The target was the bleomycin resistance protein of Actinomycetes, which sequesters the antibiotic bleomycin. The site spanned strands rich in aromatic residues and their adjoining loops.

Target sequence: MDEEAIPVLRVADAAAAVRWYARLGFAAQWEHRFEPGLPAFVEVARGRVRLFLSEHAGDARPDTLVYLRVTDVDAVAAEFGVRVGEVPWAREVELRDPDGNRLRVGTPSG

Starting nanobody: EVQLVESGGGLVKPGGSLRLSCAASGFKGRFIGEAWFRQAPGKEREFVSAIWITGSTYYADSVKGRFTISRDNAKNSLYLQMNSLRAEDTAVYYCARDEATKDSGILTNVAYWGQGTLVTVSS

Predicted complex (target, then binder):
Amino acid sequence: MDEEAIPVLRVADAAAAVRWYARLGFAAQWEHRFEPGLPAFVEVARGRVRLFLSEHAGDARPDTLVYLRVTDVDAVAAEFGVRVGEVPWAREVELRDPDGNRLRVGTPSG
Amino acid sequence: EVQLVESGGGLVKPGGSLRLSCAASGFKGRFIGEAWFRQAPGKEREFVSAIWITGSTYYADSVKGRFTISRDNAKNSLYLQMNSLRAEDTAVYYCARDEATKDSGILTNVAYWGQGTLVTVSS
């Protein structure tokens, strides 16, 4: 058994969120809805990194922060048209998804 | 072999209570959620309640405040506490479960169903 942690992010529209996270390199692995009209629940993945995107009001709160460590933050910065910031240990960008969730994406300086 | 086995159905007077159980066995995939559905004679199956992997719950309007869904993860069992039962609640109740067991597709509906347990609410 491989242990993992999977953040759950609150989204208003899972389909729209999947498209946004695709720009950050995530691909939908499965979508779930018990009945038409009920909230959707989706897993997206980028390599070994997984996120749940939930339309369920009770699952998570807006403004959740996830730090994403990646090998090439410059590619992310180029995709989103943002500048890379520097801290002593990393080069980083901060993104907000359409629902206000925060992705701080960094490449360690070495 | 995977199984969902409902129990706890029976005959009850209006205003009474029943507790349904659904025991899951043999499942090896990643749990996403479980739900209760019901089908009254001559009617289409309808959604009753659901619980997700995160613990969040949802209820059909017709049962809000009267029914409570819960799960015992150690026993791999789903429950439905039904209070203030009405004649309109008479139905076969099914538990349903979905798992993330497919790497190649998107699941948009419930993957597994139990055999059902009959609840009769009779004056």

All structures and binding outcomes here were computed, and none was measured in an assay. Numbering is sequential along each chain, with no antibody scheme. Substituted residues are always the binder's, and the partners they touch are the target's.

Candidate 1 was W52R, in CDR2, where the tryptophan lay against target F34, F41 and H56. The substitution greatly increased predicted affinity and became the running best. The pose shifted, and the arginine kept F34 and F41 while hydrogen-bonding to H32. Its long stem and polar tip probably suited this mix of phenylalanines and histidines.

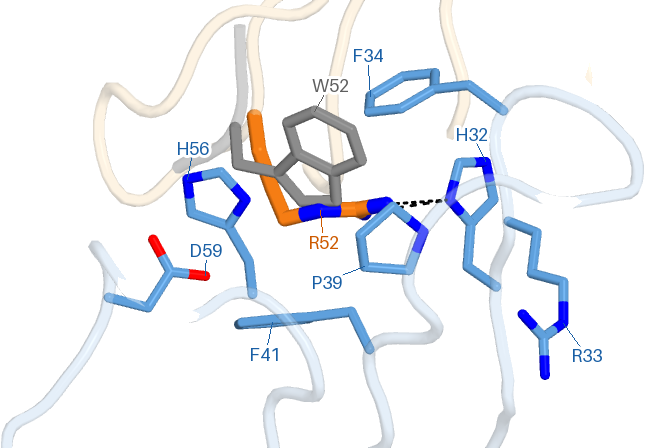
W52R is shown near target H32, F34, F41 and H56, with the old side chain gray, the new one orange and target residues blue. In every panel, a dashed line is a polar contact in that particular model; some don't hold up in repeat predictions, and the text doesn't count them.

Candidate 2, I53T, shortened a CDR2 residue resting on target F41. Binding was predicted to suffer, and it was dropped. Threonine only grazed F41, suggesting that this ring needed a larger nonpolar partner.

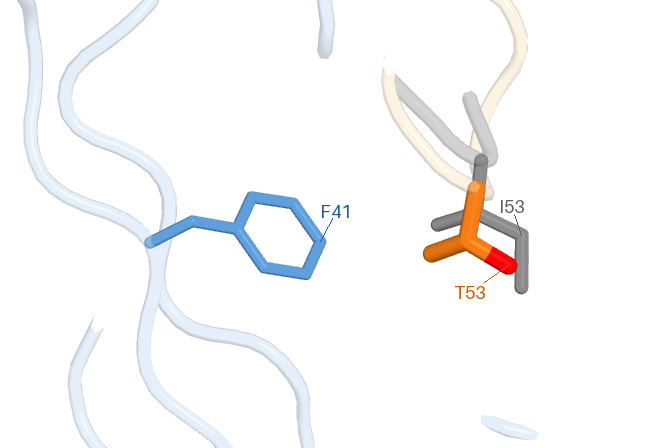
I53T is shown beside target F41.

Candidate 3 was Y58L+D98V. In CDR2, Y58 had touched target F34, L38, P39 and H56, while D98 in CDR3 hydrogen-bonded to H32. The pair appeared to boost modelled binding and was carried forward. Leucine kept all those partners but F34, and valine lay against H32. Binder R52 gained hydrogen bonds to target H56 and the H32 backbone, which may explain the gain, though neither substitution was tested alone.

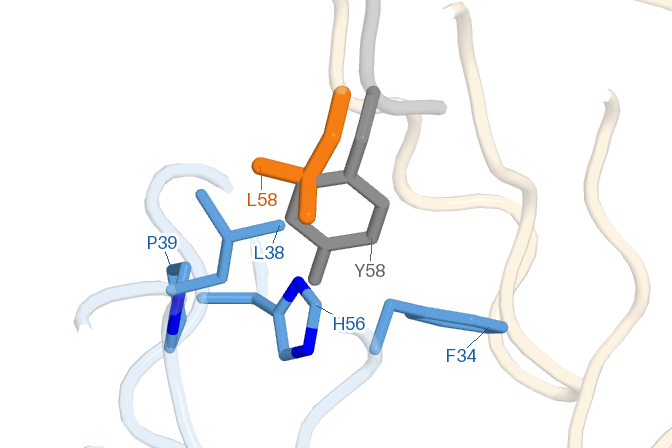
Y58L is shown with target F34, L38, P39 and H56.

Candidate 4, I53F, replaced the isoleucine on target F41 with a ring. Predicted binding was essentially unchanged, so the running best stood. Phenylalanine also reached target F52, but binder T54 lost target V8, perhaps an even trade.

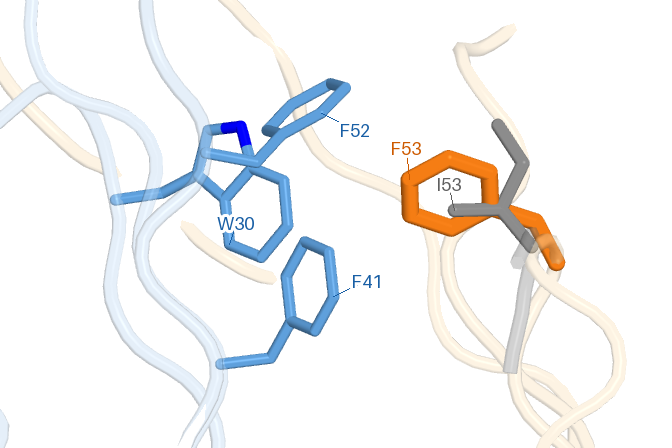
I53F is shown among target W30, F41 and F52.

Candidate 5 was E34A+T54H+S56N. E34 in CDR1 had only brushed target F34. In CDR2, T54 touched V8 and F41, S56 touched H56, and both hydrogen-bonded to D59. The modelled complex appeared less stable than the running best and was set aside. Both D59 bonds survived and asparagine added others, while binder L58 lost target H56 and binder L107 lost W30. These mixed changes gave no clear explanation.

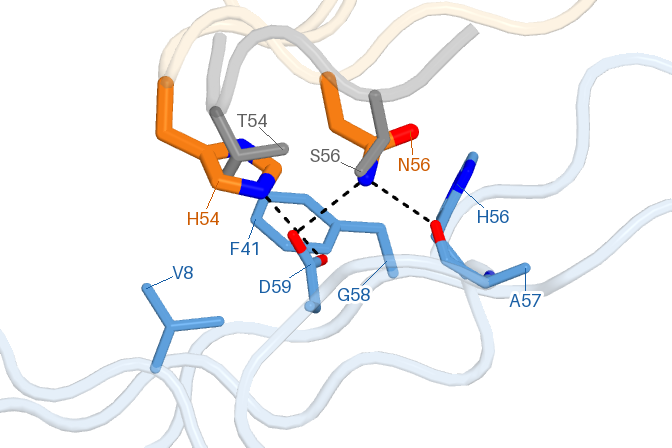
S56N and T54H are shown near target V8, F41, H56 and D59.

Candidate 6, R52V, removed the arginine that bonded to target H32 and H56 and lay against F34 and F41. Predicted affinity fell sharply, so arginine stayed. Valine touched only H56, presumably being too short to span the site, and its side chain could form no hydrogen bonds.

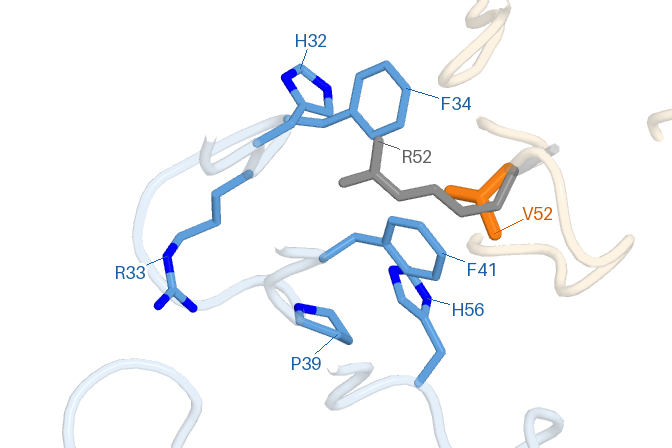
R52V is shown with target H32, F34, F41 and H56.

Candidate 7, I32M+R52I+T54Y, changed the same arginine, a CDR1 contact with target W30, and the threonine bonded to D59. Binding was expected to be severely compromised, and none was kept. Methionine held W30, isoleucine retained the arginine's packing partners without its hydrogen bonds, and tyrosine left D59 for W30, F41 and F52. Packing apparently could not replace the polar contacts.

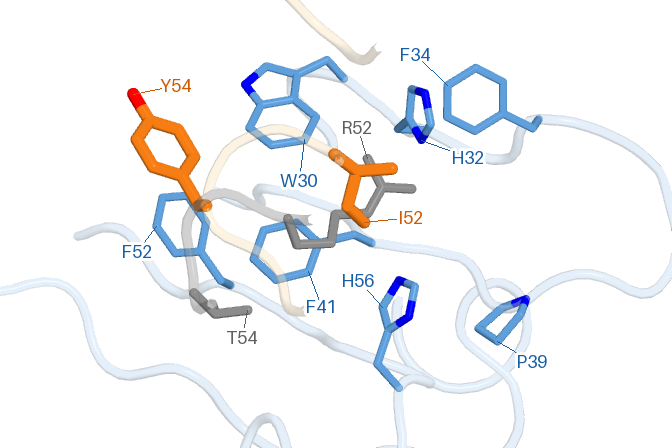
R52I and T54Y are shown among target W30, H32, F34, F41, F52 and H56.

Candidate 8 was I53F+A100V+V110I. I53 had touched target F41, and in CDR3, A100 touched W30 while V110 had no lasting partner. The set appeared to boost computed binding and became the running best. Phenylalanine again added target F52, valine offered W30 more nonpolar surface, and isoleucine still had no regular partner. Since I53F alone had been neutral, the gain probably required at least one CDR3 substitution.

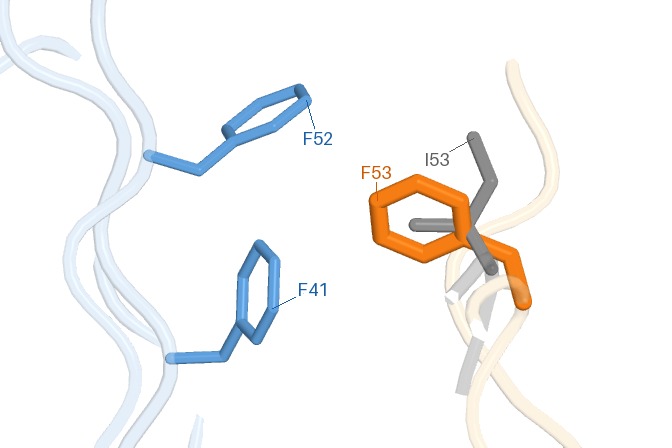
I53F is shown beside target F41 and F52.

Candidate 9, R52W, put the starting tryptophan in place of the arginine bridging target H32 and H56. Predicted binding was badly impaired, and the reversion was discarded. Tryptophan touched F34, F41 and H56 but lost H32 and the hydrogen bonds, suggesting that bulk alone was insufficient.

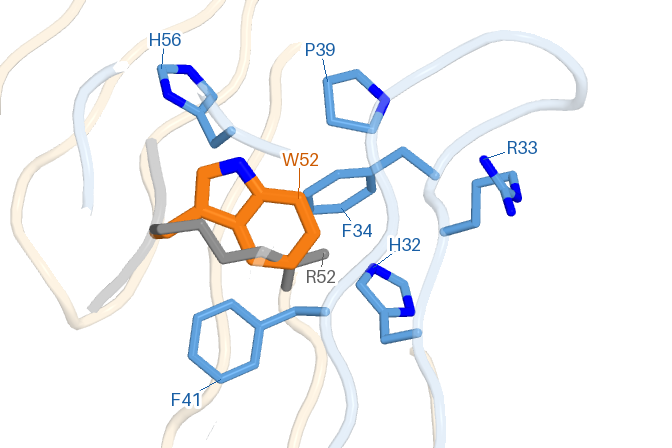
R52W is shown with target H32, F34, F41 and H56.

Candidate 10, R52W+N109A, paired that reversion with removal of a CDR3 asparagine that bonded to the target E31 backbone and touched H32. The computed complex appeared less stable than the running best, which was retained. Tryptophan met only F34 and H56, and alanine scarcely reached E31 or H32. Lost hydrogen bonds were the likely cost, though the contacts did not clearly explain why the drop was milder than with R52W alone.

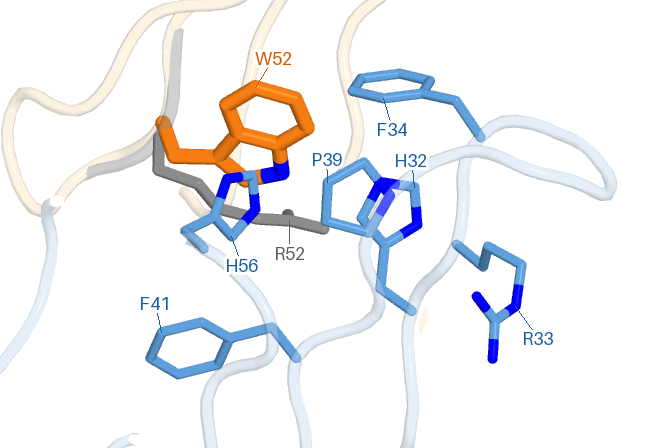
R52W is shown near target H32, F34, P39, F41 and H56.

Candidate 11 was A50V+F53Y+S56K, all in CDR2. A50 had touched target F34, F53 lay on F41 and F52, and S56 bonded to D59. The substitutions greatly decreased predicted affinity and were dropped. The binder could not be placed reliably, so crowding by the larger side chains remained only a guess.

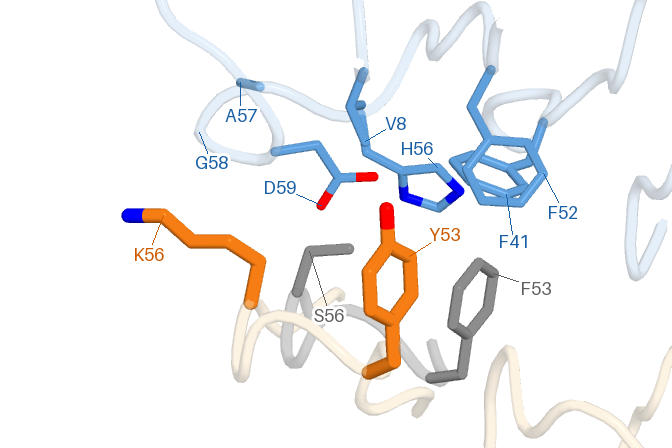
S56K and F53Y are shown with target F41, F52, H56 and D59.

Candidate 12, L107S, changed a CDR3 leucine lying against target Q29 and W30. Binding was predicted to be about the same, and leucine stayed. Serine still touched W30, suggesting that the Q29 contact mattered little.

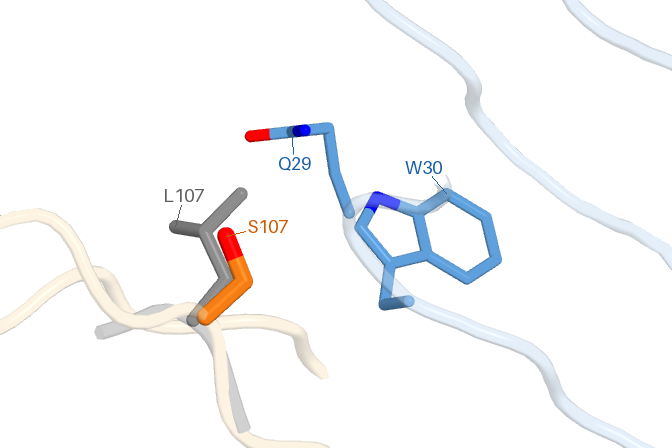
L107S is shown beside target Q29 and W30.

Candidate 13 was R52D+L58Y+A111Y. R52 had bridged target H32 and H56, L58 touched L38, P39 and H56, and A111 in CDR3 had no stable contact. The set appeared to compromise modelled binding severely and was rejected. Binder Y58 exchanged target L38 for F34, and Y111 reached H32. Aspartate lost the arginine's hydrogen bonds and sat near target D59, where the like charges probably repelled.

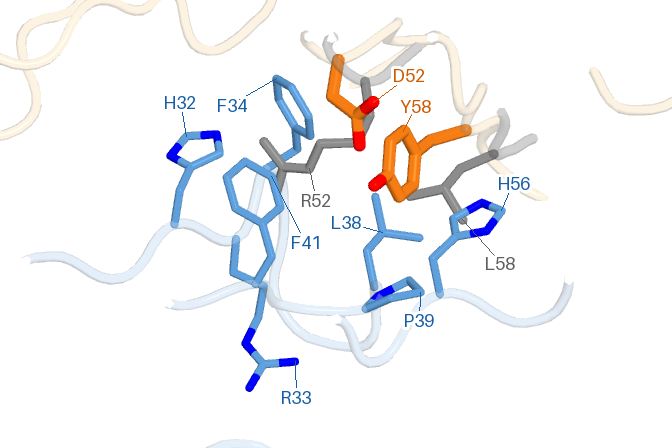
R52D and L58Y are shown among target H32, F34, L38, F41 and H56.

Candidate 14, R52Y+F53D+T54K, replaced the CDR2 stretch that covered target F41 and bonded to H32, H56 and D59. Predicted binding was heavily impaired, leaving the running best in place. No trustworthy pose emerged to explain this, although losing the arginine and putting charges beside aromatic rings were plausible costs.

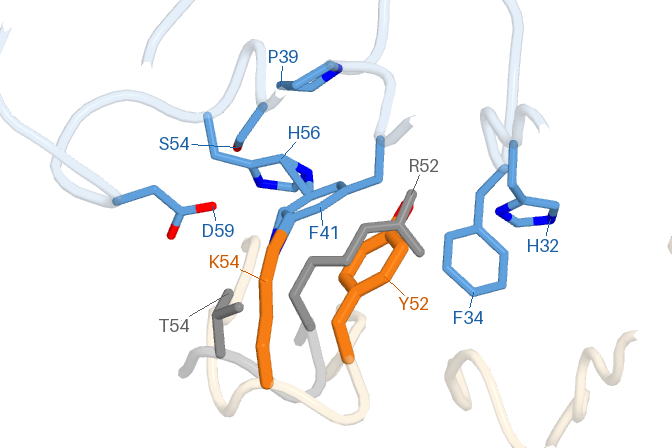
R52Y and T54K are shown with target H32, F34, F41, H56 and D59.

Candidate 15 was R30K+G33P+S56N. In CDR1, R30 had formed a salt bridge with target E43 and G33 grazed F34, while S56 bonded to D59. The modelled complex appeared far less stable than the running best and was not kept. The pose shifted, neither lysine nor proline held a contact, and asparagine bonded to the A57 backbone instead of D59. Binder I32 also lost target W30 and H32. Proline may have distorted CDR1, but its effect was not isolated.

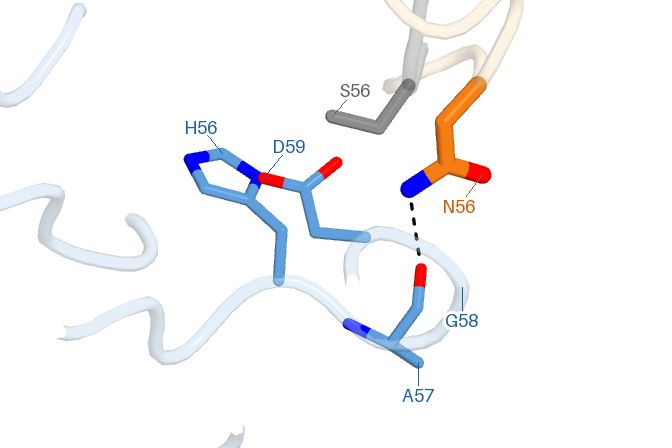
S56N is shown near target H56, A57, G58 and D59.

Candidate 16, T54N, changed the threonine that packed against target F41 and D59 and bonded to the latter. It decreased predicted affinity and was dropped. Asparagine kept the bond but lost the packing, and binder R52 lost target H56. Threonine's compact, branched shape may have helped seat the loop.

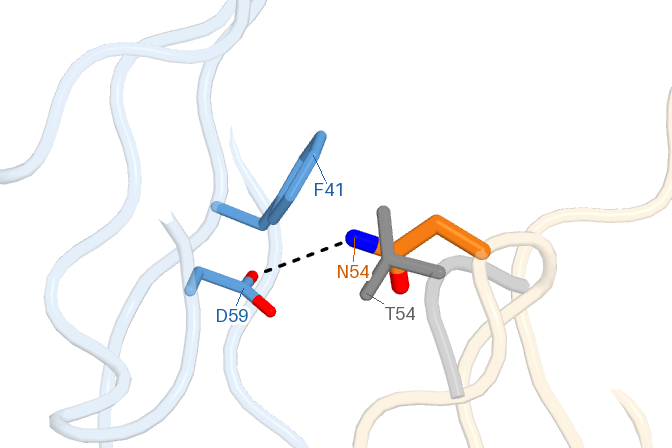
T54N is shown beside target F41 and D59.

The overall best was candidate 8, carrying W52R+I53F+Y58L+D98V+A100V+V110I. It was predicted to bind far better than the starting nanobody, with a confidently modelled interface.

Final sequence: EVQLVESGGGLVKPGGSLRLSCAASGFKGRFIGEAWFRQAPGKEREFVSAIRFTGSTLYADSVKGRFTISRDNAKNSLYLQMNSLRAEDTAVYYCARVEVTKDSGILTNIAYWGQGTLVTVSS

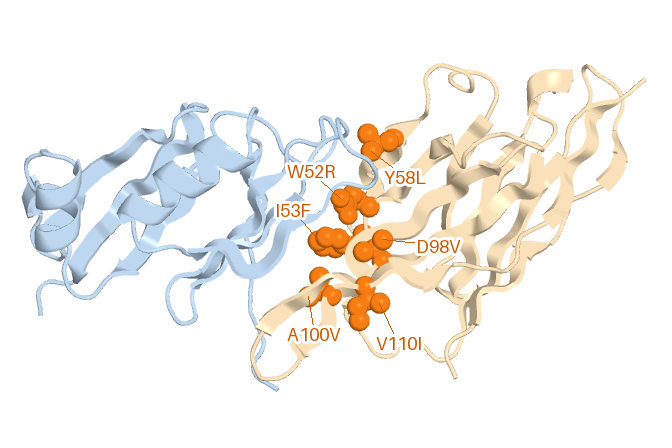
The whole final complex is shown with the target pale blue, the binder pale orange and the substituted side chains as orange spheres.

The predictions favored, above all, arginine at binder position 52, packed against target F34 and F41 and hydrogen-bonded to H32 and H56. Around it they favored a sizeable hydrophobic residue at 53 for target F41, and small hydroxyl-bearing residues at 54 and 56 for target D59. Nonpolar residues at binder 58, 98 and 100 suited target L38, H32 and W30 respectively, although they were only tested in combinations. The best design also kept binder R30 paired with target E43 and binder I32 on target W30, while position 107 tolerated serine. The changes to avoid were replacing R52, even with a residue that packed similarly, shrinking position 53 to a polar residue, and exchanging T54 for asparagine. Less certainly, the predictions also disfavored negative charge near target D59 and proline at binder position 33.